Designing a small binder for a cacao B3 domain

An isoleucine, greasy among mostly charged and polar neighbors, sits on a strand of the TF-B3 domain-containing protein from Theobroma cacao. The surface around it is the site for a 70-residue minibinder. Every structure here, and every verdict on binding, comes from computation and not from experiment.

Target sequence: MREVFVKKVSTVKDKEKGLRISSKEGNLDLLPKGNCELRVQSESGELDLELIQADGDSCIIRGKGWRDFIRHYDLGATVTLYLDDNGSYKLQAGI

Starting binder: NNEEEDEWDEEDERAMNEMMDTIDALIDPDTPLSSIDKNSPAYKKFQAALKRYRALRKKLRALRKLKKLQ

The binder's first helix lies against target Arg20 and Ile60, its connecting loop reaches target Glu50 and Arg67, and its second helix covers target Ile52 through Asp55. Each candidate carries mutations in the parent, the best binder so far, and is compared with it.

What happens with P32M, F46Y and Y53D? Binder Pro32 grazes target Glu37 and Glu50, Phe46 rests on target Ile52, and Tyr53 lies on target Ala54 and Asp55 while hydrogen bonding to Ser58. The candidate is predicted to bind far worse, and no reliable complex emerges. Placing an aspartate beside the target's Asp55 could cause repulsion, though any of the three mutations may contribute.

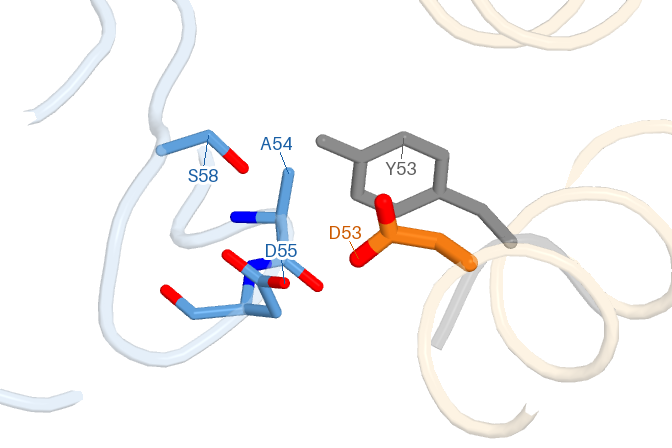
Y53D overlaid on the parent's pose near target Ala54, Asp55 and Ser58, with the old side chain gray, the new one orange and the target blue. These views use one predicted model apiece and draw its polar contacts as dashes; the text follows the consensus of the predictions, so the two can differ.

How do M16E and R57H fare? Binder Met16 contacts target Arg20 and Ile60, while Arg57 forms a salt bridge with target Asp55. Predicted affinity is much lower. Glu16 keeps the same neighbors, and His57 turns to target Ala54 and Ser58. A charge against greasy Ile60 and the loss of the salt bridge are both plausible costs.

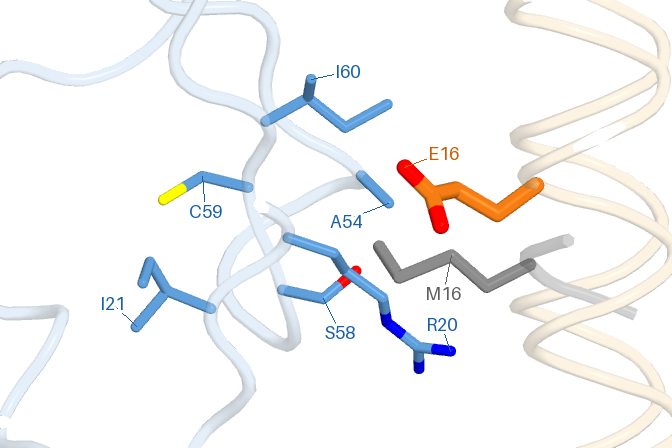
M16E amid target Arg20, Ile60 and nearby residues.

What about N17G with D24A? Binder Asn17 hydrogen bonds to target Arg20, and Asp24 leans on target Lys17. The pair is predicted to impair binding. The binder shifts, with the backbones of Gly17 and Ala24 bonding to target Arg20 and Arg62 respectively, while binder Leu50 leaves target Ile52. Glycine may loosen the first helix, but its effect is not isolated.

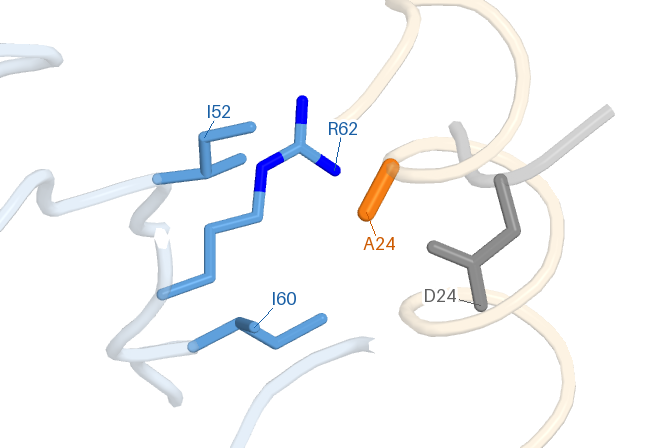
D24A near target Ile52, Ile60 and Arg62, with the old binder overlaid on the new pose.

What follows from E4D and M16F? Binder Glu4 has no lasting partner, and Met16 sits on target Arg20 and Ile60. This candidate is predicted to bind better and becomes the parent. Asp4 stays free, Phe16 covers the same two target residues, and binder Tyr53 trades contact with target Ala54 for a hydrogen bond to Arg20. A flat ring plausibly suits both the arginine's face and the isoleucine, although E4D may share the credit.

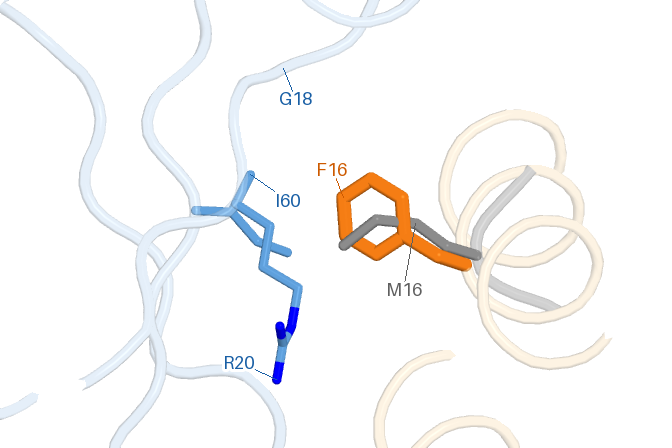
M16F beside target Gly18, Arg20 and Ile60, with the old binder overlaid on the new pose.

Where do P29Y and L50D lead? Binder Pro29 skims the target from Arg62 to Lys64 and at Arg67, and Leu50 packs against target Ile52. The combination is computed to be strongly unfavorable. Tyr29 settles against target Arg62, Gly63 and Arg67, bonding to the glycine's backbone, but Asp50 hardly reaches Ile52. The new loop contacts may not repay the loss of nonpolar cover on that isoleucine.

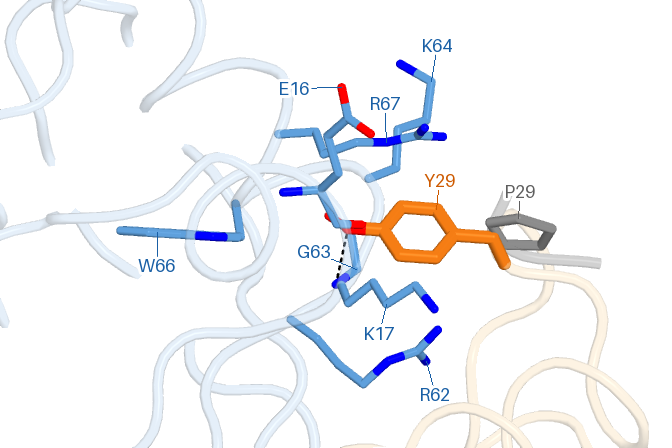
P29Y near target Arg62, Gly63, Lys64 and Arg67.

How does the binder respond to W8E, M20D and L50R? Its Trp8 rests on target Arg20, Met20 on target Lys17 and Ile60, and Leu50 on target Ile52. Predicted affinity drops sharply. In a shifted pose, Glu8 finds no steady partner, Asp20 pairs with target Lys13, and Arg50 contacts target Ala54 and the backbone of Gln53. Trading three hydrophobic side chains for charges probably sacrifices more packing than the new bonds replace.

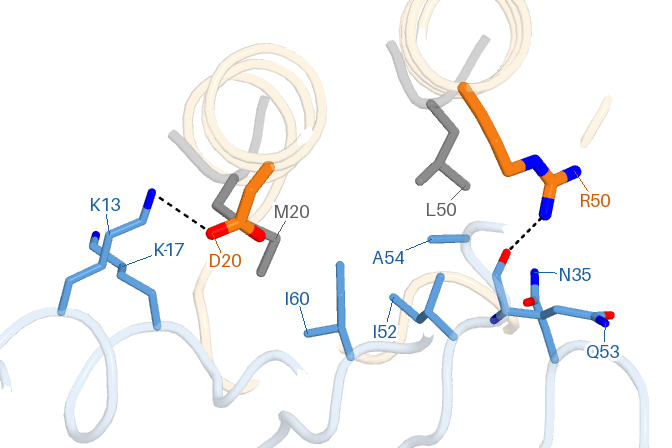
M20D and L50R among target Lys13, Lys17, Ile52, Gln53, Ala54 and Ile60.

What do M19Y, L33Y and Y43Q do together? Binder Met19 and Tyr43 only brush target Ile60 and Asn35 respectively. Leu33 touches target Glu50 and Ile52, bonding to the glutamate through its backbone. Predicted affinity is essentially unchanged, and the parent stays. The pose shifts, Tyr19 reaches target Ala54, and Gln43 has no lasting contact. Tyr33 preserves the backbone bond and the Ile52 contact, suggesting room for another large, mostly nonpolar residue.

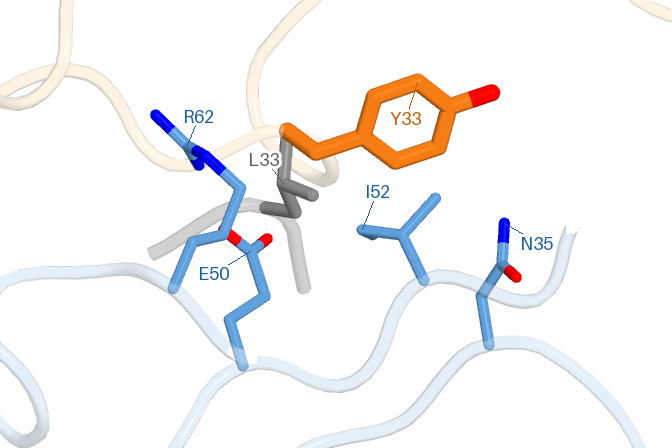
L33Y beside target Asn35, Glu50, Ile52 and Arg62.

And F16M with A62K? Binder Phe16 covers target Arg20 and Ile60, while Ala62 has no regular partner. The mutations are computed to be unfavorable. The restored Met16 touches target Ser58 and Cys59 as well as Arg20 and Ile60, and Lys62 remains free. This second comparison also points to a preference for the ring over a flexible chain, though again another mutation comes along.

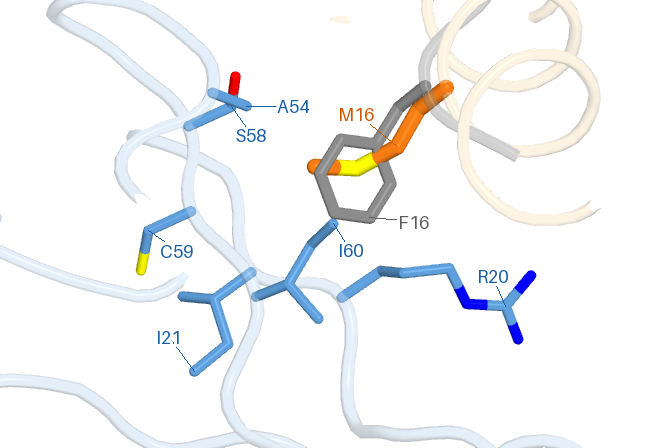
F16M near target Arg20, Ser58, Cys59 and Ile60, with the old binder overlaid on the new pose.

What is the effect of D30M and R57H? Binder Asp30 forms a salt bridge with target Arg67, and Arg57 forms one with target Asp55 despite lying near the like charge of target Arg20. The candidate is predicted to bind worse. Met30 rests on target Lys64, and His57 hydrogen bonds to Asp55. These contacts seem a poor exchange for two charge pairs.

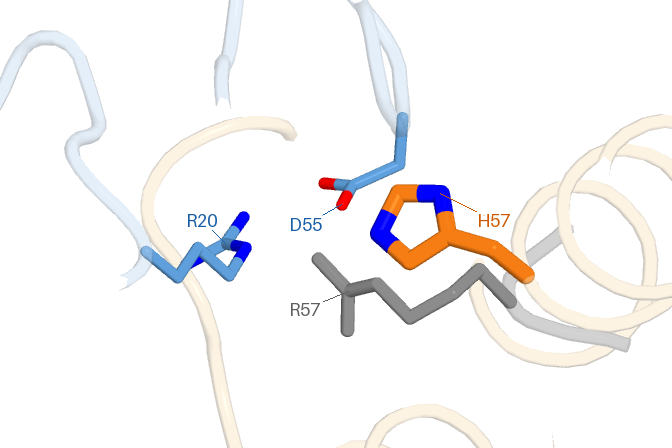
R57H with target Arg20 and Asp55.

How do D30T and F46E compare with the parent? Binder Asp30 pairs with target Arg67, and Phe46 lies against target Ile52. They are predicted to impair binding severely, leaving no dependable pose. Threonine cannot supply the negative charge, and glutamate is an unlikely cover for isoleucine, so either could be responsible.

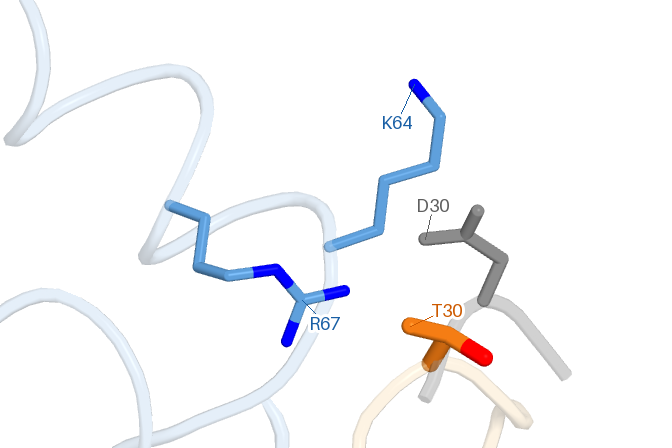
D30T near target Lys64 and Arg67.

What comes of Y43F and Y53K? Binder Tyr43 just reaches target Asn35, whereas Tyr53 lies on target Asp55 and hydrogen bonds to both it and Arg20. Predicted affinity is far lower, and the binder finds no convincing placement. Lysine might be expected to suit Asp55, but candidates with either charge at binder position 53 now fare badly, hinting that the ring and hydroxyl matter more.

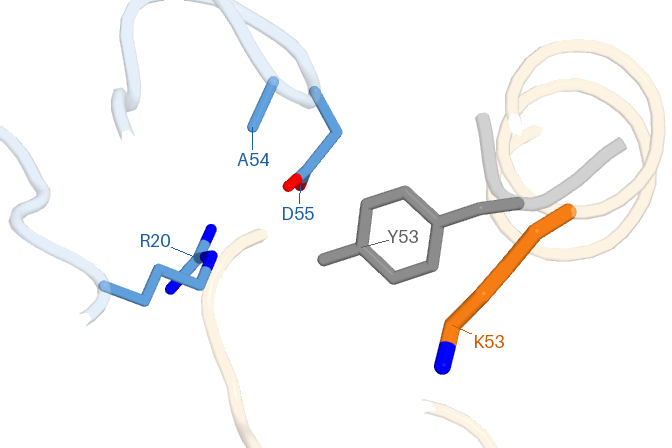
Y53K overlaid on the parent's pose by target Arg20, Ala54 and Asp55.

What changes with D30E, L50N and R57K? Binder Asp30 and Arg57 form salt bridges with target Arg67 and Asp55 respectively, and Leu50 contacts target Ile52. The trio is computed to be highly unfavorable. Glu30 keeps its bridge, but Lys57 touches Asp55 without one and stays near target Arg20. Asn50 bonds to the backbone of target Gln53, and binder Leu33 also leaves Ile52. Uncovering that isoleucine is a likely cost, as with the other polar replacements for Leu50.

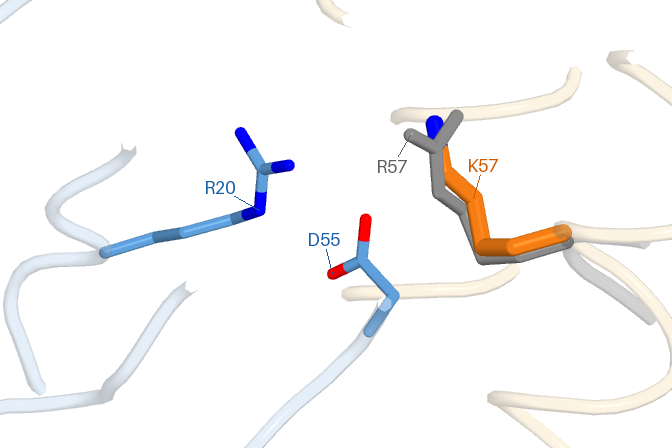
R57K with target Arg20 and Asp55.

What do F16S and Y53R bring? Binder Phe16 lies over target Arg20 and Ile60, and Tyr53 bonds to target Arg20 and Asp55. The candidate is predicted to bind much worse, with no trustworthy arrangement of the two chains. Serine is probably too small to cover Ile60, and arginine could be repelled by the target's Arg20.

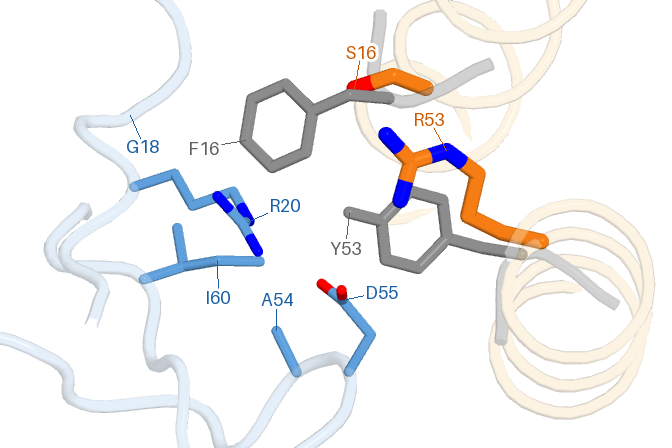
F16S and Y53R overlaid on the parent's pose near target Arg20, Asp55 and Ile60.

How do E13Q, D28P and Q47E play out? In the parent, none of binder Glu13, Asp28 and Gln47 touches the target consistently. Together the mutations are predicted to improve binding, and all three carry forward. Gln13 and Glu47 stay free, and Pro28 grazes target Arg62. The backbone of binder Ile27 gains a hydrogen bond to Arg62 and Pro29 settles on target Arg67, although Leu33 loses contact with target Ile52. Proline may stiffen the loop in a useful shape, but no candidate tests it alone.

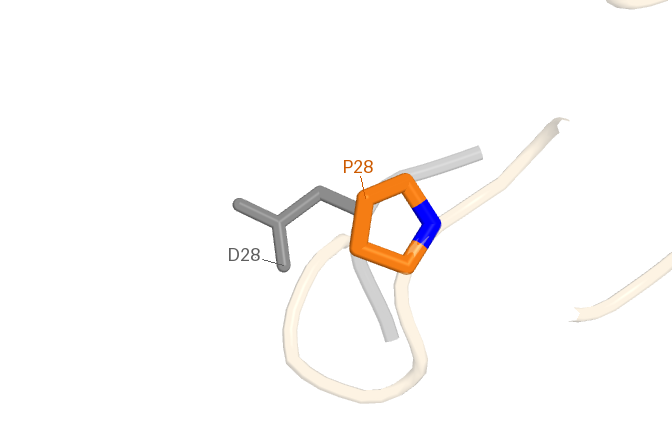
D28P, with no target residue close enough to be drawn.

What results from D6E and D24S? Binder Asp6 hydrogen bonds to target Ser23 and, through a backbone bond, to Lys24, which it also lies against. Binder Asp24 now forms a salt bridge with target Arg62. Predicted affinity is higher, making this candidate the parent. Glu6 simply rests on target Lys24, Ser24 touches target Lys17, and binder Met20 gains contact with target Gly18. With those polar bonds gone, the contacts do not readily explain the gain.

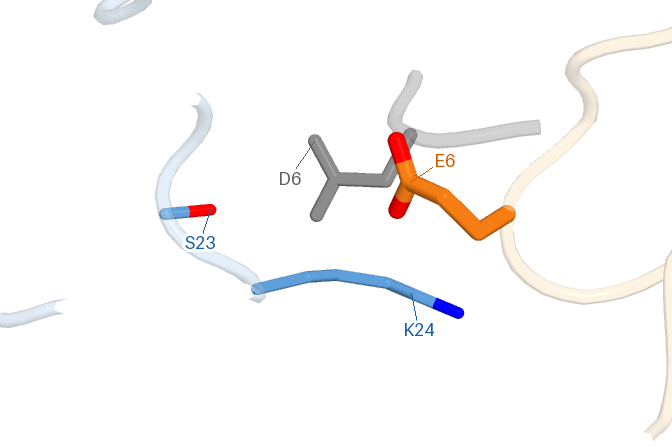
D6E beside target Ser23 and Lys24.

What happens with M20K and I27Y? Binder Met20 nestles against target Lys17, Gly18 and Ile60, and the backbone of Ile27 bonds to target Arg62. This pair is computed to be very unfavorable, and no credible complex forms. Like the earlier aspartate, lysine would put a charge against Ile60, though the bulkier Tyr27 could also disturb the loop.

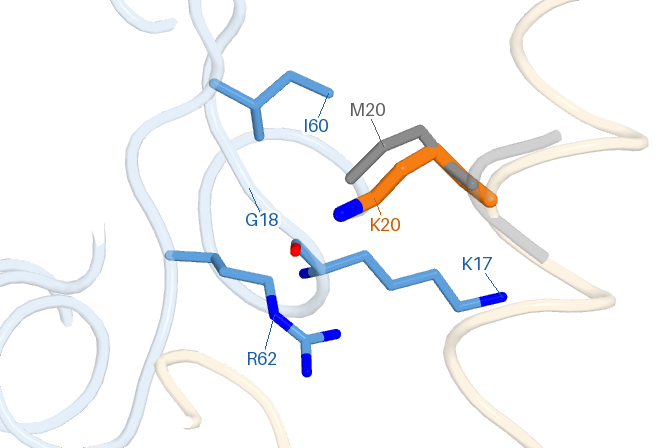
M20K overlaid on the parent's pose among target Lys17, Gly18, Ile60 and Arg62.

And I27Y with L33K? Binder Ile27 makes its backbone bond to target Arg62, while Leu33 bonds to target Glu50 and, in this parent, packs against both it and Ile52. The mutations are predicted to impair binding greatly, again without a settled pose. Lysine may be too polar for Ile52, but I27Y is shared with the previous candidate and could account for both results.

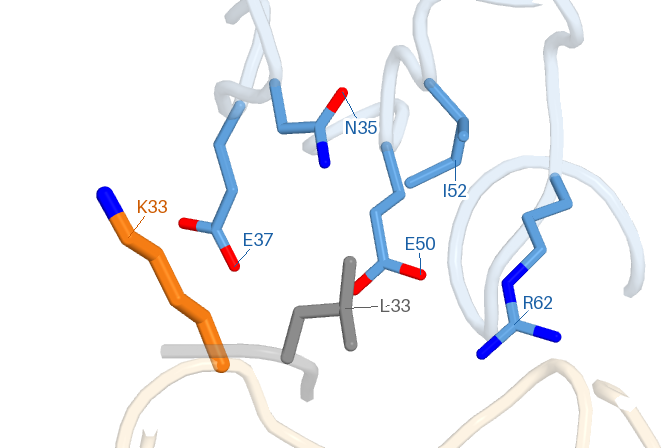
L33K overlaid on the parent's pose near target Glu50, Ile52 and Arg62.

The best design overall carries E4D, D6E, E13Q, M16F, D24S, D28P and Q47E. It is predicted to bind far better than the starting binder, with a confidently modelled interface.

Final binder: NNEDEEEWDEEDQRAFNEMMDTISALIPPDTPLSSIDKNSPAYKKFEAALKRYRALRKKLRALRKLKKLQ

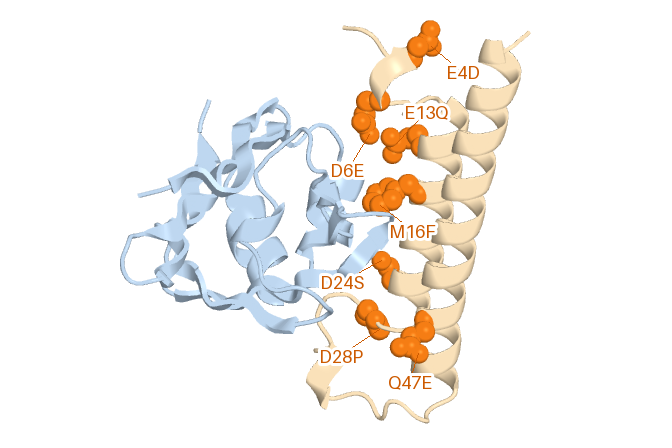
The final complex, with the target pale blue, the binder pale orange and the mutated side chains as orange spheres.

So what does this target want? The predictions favor nonpolar cover for its two isoleucines: binder Phe46, Leu50 and a large residue such as leucine or tyrosine at 33 over Ile52, and binder Phe16 and Met20 over Ile60. They also favor aromatic rings against target Arg20, supplied by binder Trp8 and Phe16.

Around this core, the favored design meets target Asp55 with binder Tyr53 and Arg57, and the backbone of target Gln53 and Ala54 with binder Arg54. Acidic side chains face the basic helices, with binder Asp21 pairing with target Lys13 and Lys17, and binder Asp30 with target Arg67. The loop, with prolines at 28 and 29, offers backbone bonds to target Glu50, Arg62 and Lys64.

Because mutations come in groups, individual preferences remain inferences. Still, the predictions argue against charged or small polar residues over either isoleucine, a charge in place of binder Tyr53, replacing binder Arg57, and possibly tyrosine at binder position 27.